Designing a minibinder against UPF0102 protein GPUN_2166

The target is UPF0102 protein GPUN_2166 from Alteromonadaceae, or possibly one domain of it.

Target sequence: MQSDTKHDQGKRAGQVAESKAKHYLESQGLRFIMQNFRVPQGEIDLIFKDMQQWVFVEVKYRGSSIRGHAAEYFTASKRSKMNKAIMCFLQQRNLNIHHTSLRIDVIAIDDTKLTWLDSV

Starting binder sequence: MKMTAEEIVERQLEIVKELAPQSEDYEELEKELKKLAESGDEEALIRYMISFYERMVEKAERNGISKKSEEILFNFKVAKSNLINKLERLKR

Modelled complex:
């Protein structure tokens, strides 16, 4: 009775959105590293390299919030959790934050439009 | 799409409020950032916040490092890194 729930439909839509974001960023020249990095403290949807810079990406799939308000796409709570995941990611790779160039980008997707907000 | 100056201000104030909730200088910071955004000088706005985050990092390092302050320090460094990237893109 539960297999085709609203929760499962949201998972598939999120996976489609992440795939679209991945292919888009690759088309823009970014090198894909991994997706769905998760630790107990937080998560990162997509991770890329842009030349020497690490790019950590949050993918937001929805609609009506593509009016340019970055806070609507990437809340303070989500950023805090993502930063904890970034900290863990750097530690696992023995990377020093002082010598590591990084940024956080948001890809917001609705049915007809993809918006790339860099360095949020 | 590019964030507006007002959106940049809102983002930075949100970060500072989360990381330093007892900051006595929050109202002064908000006033200064809004003044810089209204001036239309986006570079000055970004450089002001980079300098602000640098000062916060220095202050935290001078006062000693705990596990909690290490996380706060990391968050300030990430916020600074994002702004440095914005500055570089603005100057292209």
């Amino acid at each position: 009775m539960q297999s085709d729930t609203k929760h499962d439909q949201g998972k598939r839509a999120g996976q489609v959105a992440e795939s679209k974001a991945k292919h888009y960023l690759e088309s823009q020249g970014l090198r894909f590293i991994m997706q769905n990095f998760r630790v107990p403290q937080g998560e990162i949807d997509l991770i890329f390299k842009d030349m020497q810079q690490w790019v950590f990406v949050e993918v937001k799939y929805r609609g009506s919030s593509i009016r340019g308000h970055a806070a609507e796409y990437f809340t303070a709570s989500k950023r805090s959790k993502m930063n904890k995941a970034i900290m863990c990611f750097l530690q696992q790779r023995n990377l020093n934050i002082h010598h590591t160039s990084l940024r956080i980008d948001v890809i917001a997707i609705d049915d007809t439009k993809l918006t790339w907000l860099d360095s949020v | 799409m590019k964030m507006t100056a007002e959106e940049i201000v809102e983002r930075q104030l949100e970060i500072v409020k989360e990381l330093a909730p007892q900051s006595e200088d929050y109202e002064e910071l908000e006033k200064e950032l809004k003044k810089l955004a209204e001036s239309g000088d986006e570079e000055a706005l970004i450089r002001y916040m980079i300098s602000f985050y640098e000062r916060m990092v220095e202050k935290a390092e001078r006062n000693g490092i705990s596990k909690k302050s290490e996380e706060i320090l990391f968050n300030f460094k990430v916020a600074k890194s994002n702004l440095i990237n914005k500055l570089e893109r603005l100057k292209r």

All structures and binding outcomes here come from computer prediction, and none is a measurement.

1. What does R11→F/E61→S/V78→K/N85→T do to the starting binder? In the target, R11 hydrogen-bonds to the F74 backbone and lies near R79, E61 grazes H98, V78 rests against N83, L102 and I104, and N85 hydrogen-bonds to S119. The variant severely underperforms in silico, so the start remains the working design. No reliable bound arrangement emerges. Putting a charged lysine against greasy target residues is a plausible cause, but four simultaneous mutations leave the blame unassigned.

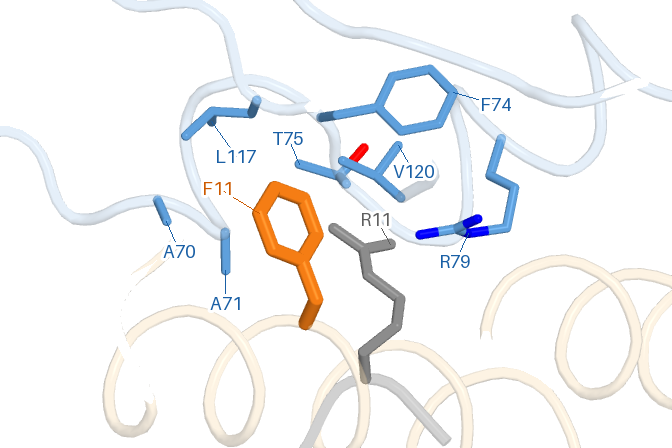
R11→F near target F74, T75 and R79, with the old side chain gray, the new one orange and target residues blue. Only one of the repeated predictions is pictured each time, with dashes for its possible hydrogen bonds; a bond that most other predictions lack is treated as absent in the text.

2. How does F74→L fare? This phenylalanine, on the binder's fourth helix, lies against target N83, I86, M87, L90 and I97. The mutation is predicted to be highly damaging and is dropped. Leucine keeps most of those partners and adds L102, but loses L90, while binder M1 and M3 give up contacts elsewhere. The smaller side chain probably fills this hydrophobic patch less completely than a flat ring.

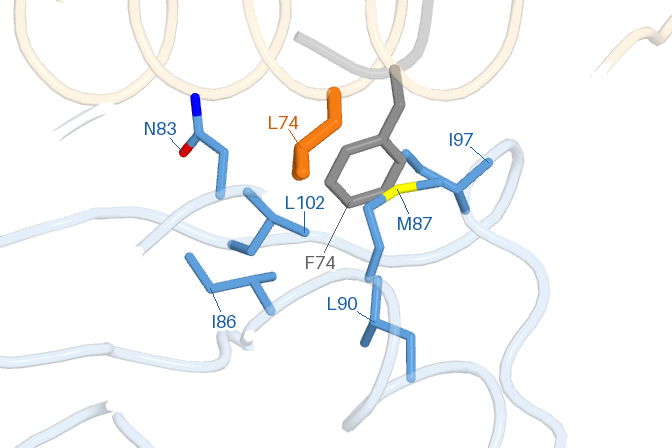
F74→L among target N83, I86, M87, L90, I97 and L102.

3. What follows from E71→F? The glutamate, a turn earlier on the same helix, only brushes target K84 and M87. The variant outperforms the start in silico and becomes the working design. F71 settles against target N83, K84 and M87. A ring can cover methionine and the hydrocarbon stem of lysine, so it likely extends the nonpolar contact made by binder F74.

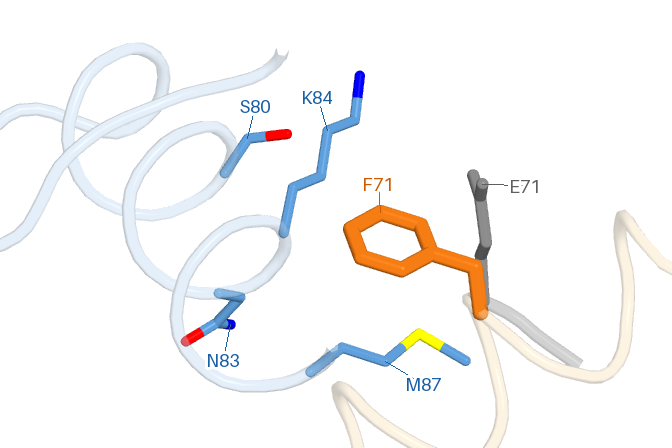
E71→F beside target S80, N83, K84 and M87.

4. Does N85→S change the prediction? The asparagine, farther along the fourth helix, touches target R103 and hydrogen-bonds to S119. The new design is expected to be a stronger binder, and the mutation is carried forward. Serine retains both interactions and adds a hydrogen bond to target Q53. Its short hydroxyl side chain seems well sized to link the two polar partners.

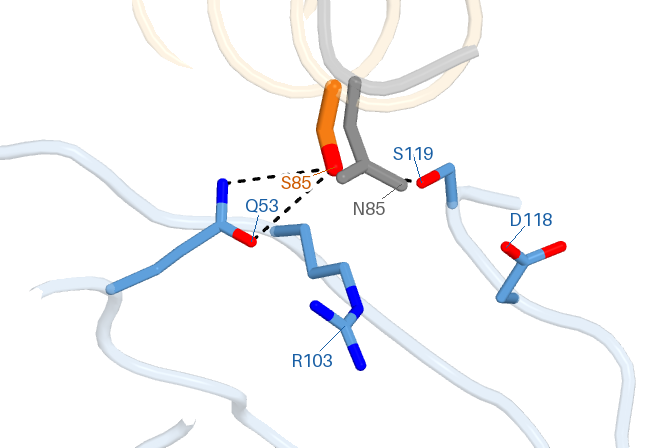
N85→S with target Q53, R103, D118 and S119.

5. What is the effect of E10→D? This glutamate on the binder's first helix has no lasting contact with the target. The predicted effect is neutral, and the working design keeps E10. Aspartate finds no steady partner either, so shortening the side chain while preserving its charge probably leaves the interface as it was.

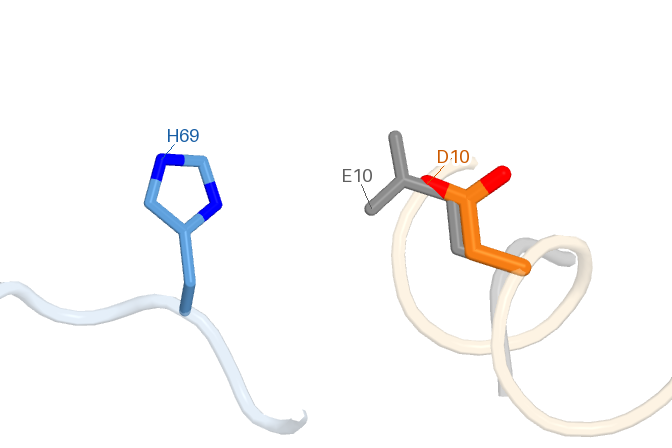
E10→D near target H69.

6. How does N82→V compare? The binder's asparagine hydrogen-bonds to the backbone of target I104 and leans on S119. The two designs are about level by the score, and the working design stays. Valine cannot make that side-chain hydrogen bond, but it touches target R103, I104, S119 and V120. Broader nonpolar contact appears to make up for the lost bond.

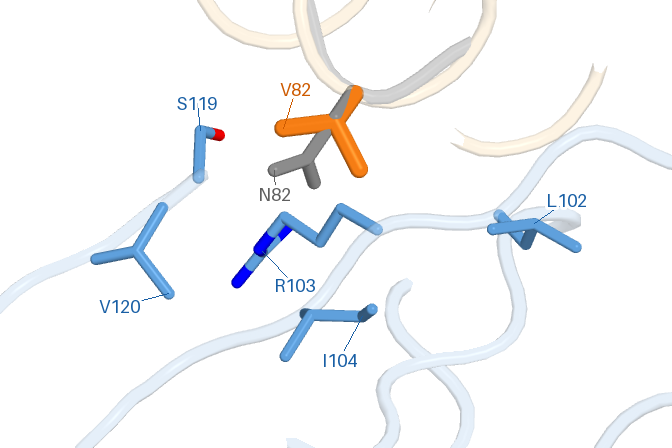
N82→V beside target L102, R103, I104, S119 and V120.

7. What happens with V78→H? In the working design, this valine in the middle of the fourth helix makes only light contact with target N83, I97, L102 and I104. The variant is expected to be a much weaker binder and is discarded. The model cannot place it on the target with confidence. Histidine, like the lysine in trial 1, is larger and more polar than valine, which suggests a tight, largely hydrophobic space. Light contact does not mean a position is free to change.

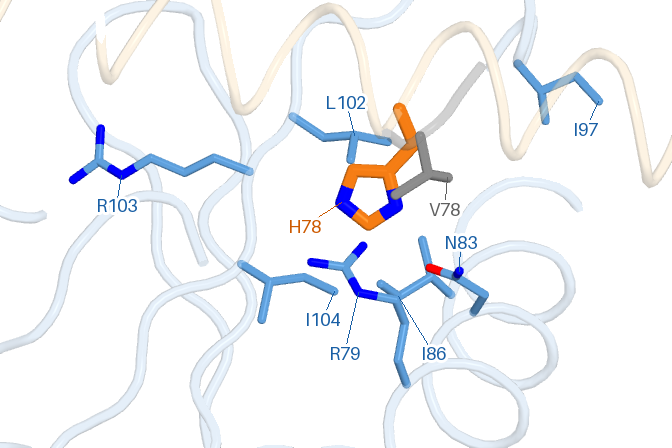
V78→H surrounded by target N83, I86, I97, L102 and I104.

8. What comes of E18→H/K77→M/S81→R/N82→V? On the target, E18 forms a salt bridge with R79, and K77 touches I97 and H98 while hydrogen-bonding to the latter. S81 touches L102 and bonds to its backbone, and N82 bonds to the I104 backbone and touches S119. The combination is superior by the score, and all four mutations enter the working design. H18 now meets target A76 and S77, M77 stays against I97 and H98, and V82 repeats its contacts from trial 6. R81 still touches L102 and reaches the backbones of I97 and H98. Arginine's long reach and hydrogen-bond donors may suit that loop, but no single mutation can be credited, and N82→V was neutral alone.

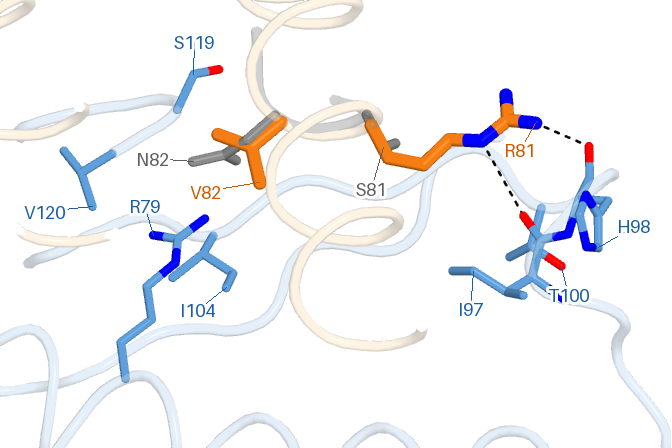
N82→V and S81→R with target I97, H98, T100, I104, S119 and V120.

9. Where does V82→M lead? The binder's valine sits against target R103, I104, S119 and V120. The variant underperforms in silico, so valine stays. Methionine retains all four partners and adds a backbone hydrogen bond to S119, yet binder S85 and K86 lose interactions with that same serine. Since the shorter asparagine and valine were interchangeable, the longer side chain may be disturbing its neighbors' fit.

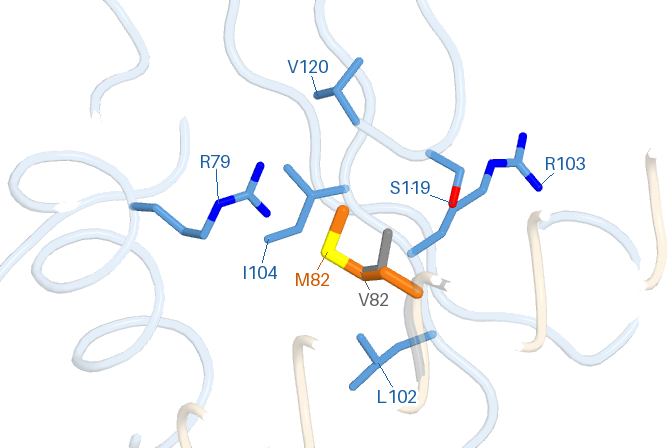
V82→M next to target R103, I104, S119 and V120.

10. How does the binder respond to E14→G? This first-helix glutamate touches target A76 and hydrogen-bonds to its backbone. The mutation is predicted to be tolerated, with no real gain, and is not kept. Glycine hardly reaches A76, while binder M3 and R11 pick up contact with target V120, and R11 bonds to the A70 backbone. Either the glutamate contributes little or these adjustments compensate.

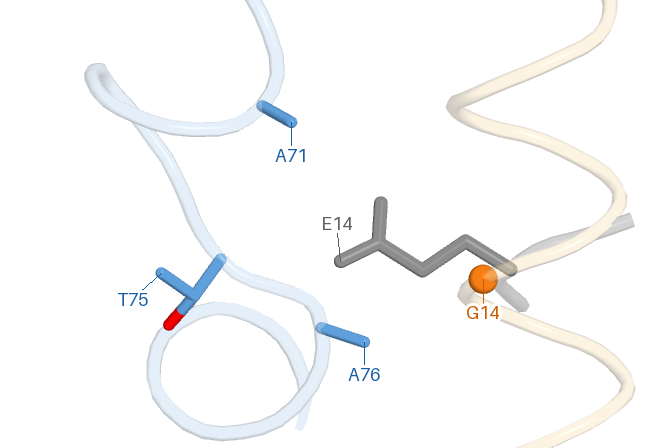
E14→G near target A71, T75 and A76.

11. What difference does N63→E make? The asparagine lies on the binder's third helix and has no regular target partner. Performance in silico is essentially unchanged, and the working design stands. Glutamate also stays clear of the target, and the only addition is a contact between binder M3 and target V120. The new charge is probably too remote to matter.

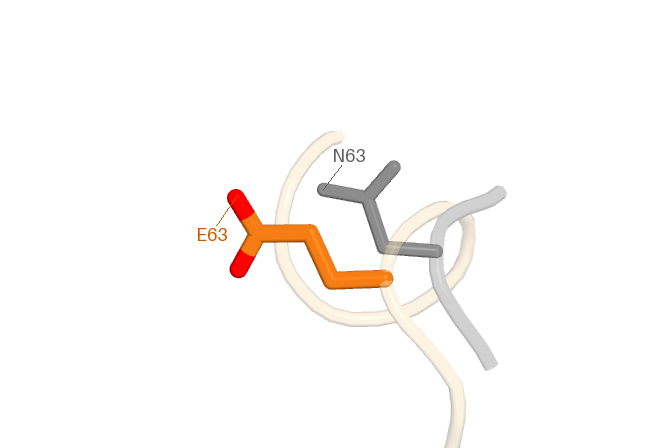
N63→E, with no target residue close enough to be drawn.

12. What is the result of A79→V? This alanine on the binder's fourth helix just skims target R79. The predicted effect is negative, and the mutation is set aside. Valine skims target N83 instead. Binder R11 loses a contact with target F74 and E14 lets go of A76, while binder H18 and F71 reach target S80 and binder E70 forms a salt bridge with K84. These mixed changes do not clearly explain the decline.

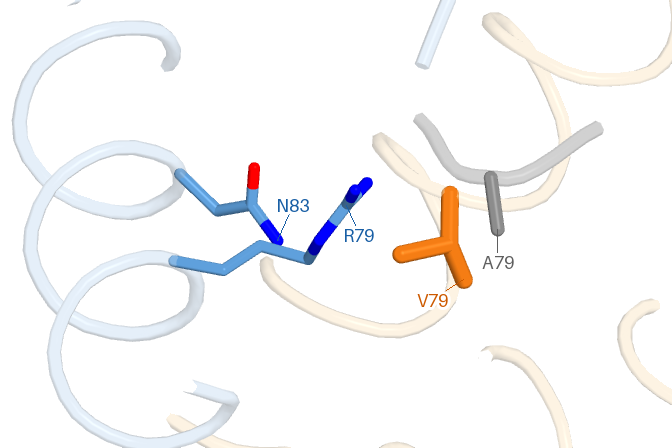
A79→V near target R79 and N83.

13. How does E7→A/R11→M/H18→E/M77→A perform? In the target, E7 hydrogen-bonds to H69, R11 touches F74 and bonds to its backbone close to the like-charged R79, H18 meets A76 and S77, and M77 meets I97 and H98. The variant is on a par with the working design by the score and is not adopted. A7 now touches target G68 and Y73, M11 touches V120, E18 keeps A76, and A77 keeps I97. Binder M3 and E10 also gain contacts. These positions seem adaptable, though gains and losses could be cancelling.

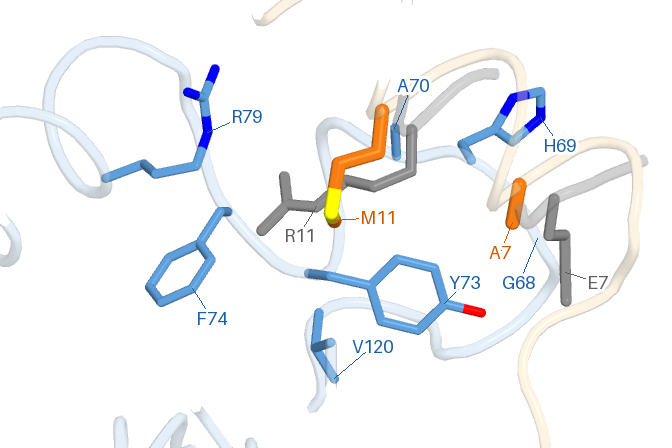
R11→M and E7→A with target G68, H69, Y73, F74, R79 and V120.

14. What about E14→W/I15→K/F71→M/A79→G? On the target side, E14 bonds to and touches A76, I15 rests on R79, F71 covers N83, K84 and M87, and A79 skims R79. The set is predicted to be severely damaging and is rejected. W14 spreads over target T75, A76 and R79, and M71 keeps the ring's partners. However, K15 puts a positive charge beside R79, G79 has no stable contact, and binder R11 loses target F74. Charge repulsion, tryptophan's bulk, loss of the ring at 71 or a helix loosened by glycine could each contribute, and the trial cannot separate them.

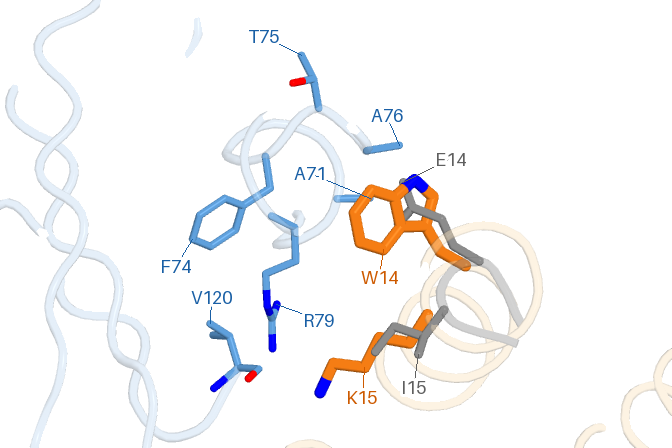
E14→W and I15→K beside target F74, T75, A76 and R79.

15. How does A79→I turn out? The binder's alanine again starts with only a faint contact to target R79. The variant roughly matches the working design in silico, and alanine is retained. Isoleucine brushes target N83 and the binder shifts position: I15 and H18 gain contacts around target S80, while M1, R11 and E14 lose hydrogen bonds. The shift may accommodate the larger residue. Because isoleucine is bigger than valine and also branched, neither size nor branching alone explains trial 12.

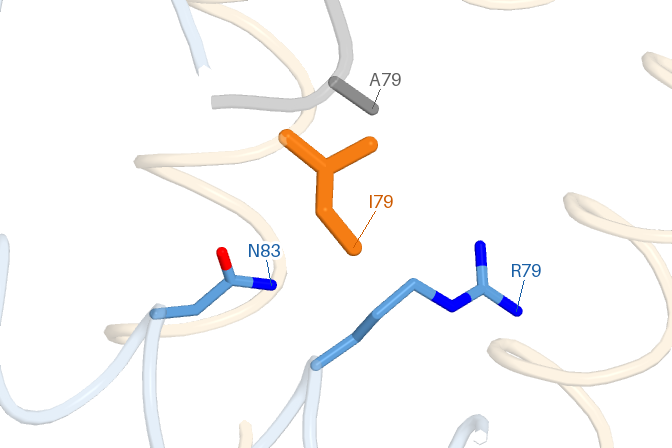
A79→I near target R79 and N83.

16. What does E14→S bring? The binder's glutamate lies against target A76 and bonds to its backbone. Predicted binding is about as strong as before, and the working design is unchanged. Serine makes only slight contact with A76, and binder R11 gains target V120. Together with the glycine result, this suggests that the hydrogen bond at position 14 is dispensable.

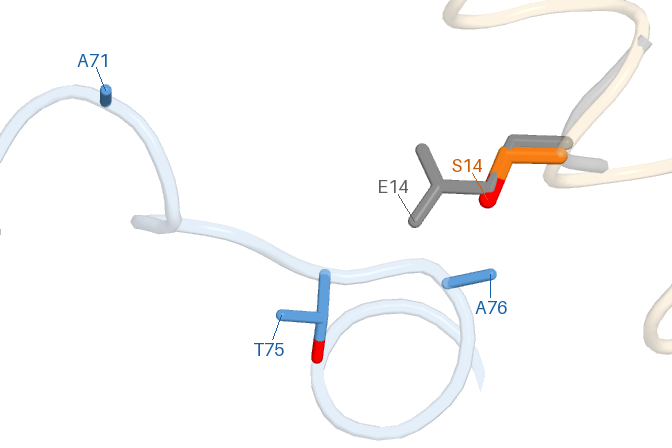
E14→S near target A71, T75 and A76.

17. What is the consequence of F74→Y? The binder's phenylalanine occupies the patch formed by target N83, I86, M87, L90 and I97. The variant is far inferior by the score, and phenylalanine stays. Tyrosine holds on to M87 alone, and binder F71 loses target N83 and M87. A few new contacts from binder M3, R11 and H18 do not compensate. The added hydroxyl probably finds neither room nor a polar partner, displacing the ring. With leucine also faring poorly, the site appears selective for both shape and nonpolar character.

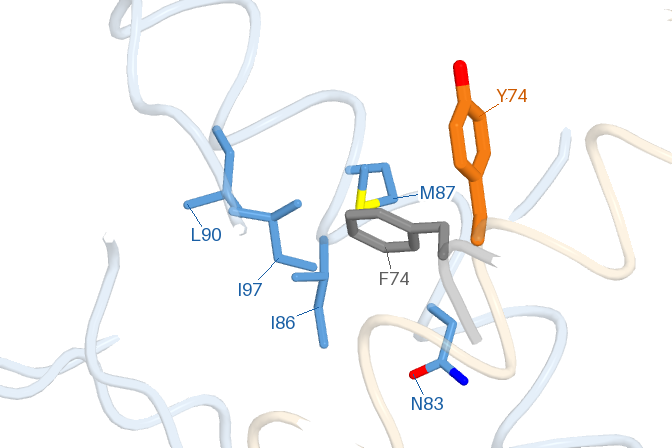
F74→Y among target N83, I86, M87, L90 and I97.

The best design overall is the one from trial 8, carrying E18→H/E71→F/K77→M/S81→R/N82→V/N85→S. It far outperforms the start in silico, and its interface is predicted with confidence.

Final binder sequence: MKMTAEEIVERQLEIVKHLAPQSEDYEELEKELKKLAESGDEEALIRYMISFYERMVEKAERNGISKKSEFILFNFMVAKRVLISKLERLKR

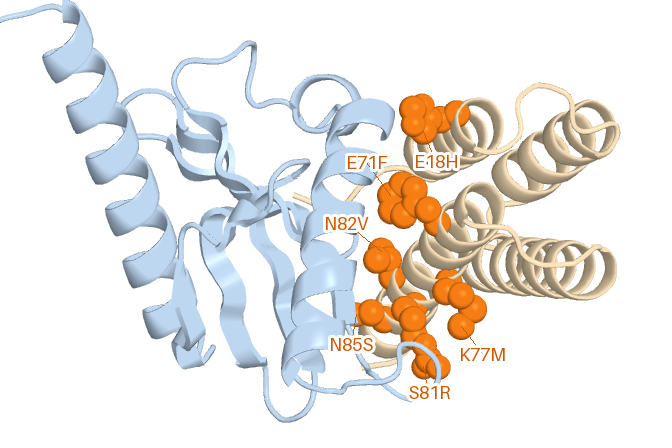
The whole final complex, with the target pale blue, the binder pale orange and the side chains that differ from the start as orange spheres.

The predictions favor a binder whose fourth helix carries the interface, with a nonpolar center. Phenylalanine at 74 suits the patch around target I86, M87, L90 and I97, and a second phenylalanine at 71 extends the coverage over K84 and M87. Position 78 appears to need a small hydrophobic residue such as valine, while 82 accepts a compact valine or asparagine.

Polar contacts border this center. Serine is favored at 85, linking target Q53 and S119, and arginine at 81, reaching the I97 and H98 backbones, belongs to an advantageous combination. Binder N75 bonds to target N83, K86 to S119, and R89 pairs with D50 and D118, although none of these three was varied. The first helix makes supporting contacts and seems more forgiving, notably at 14.

The predictions argue against leucine or tyrosine at 74, a larger polar residue at 78, methionine at 82 and valine at 79. Lysine at 15, beside target R79, and glycine at binder position 79 also deserve caution, though both were seen only within one group of mutations.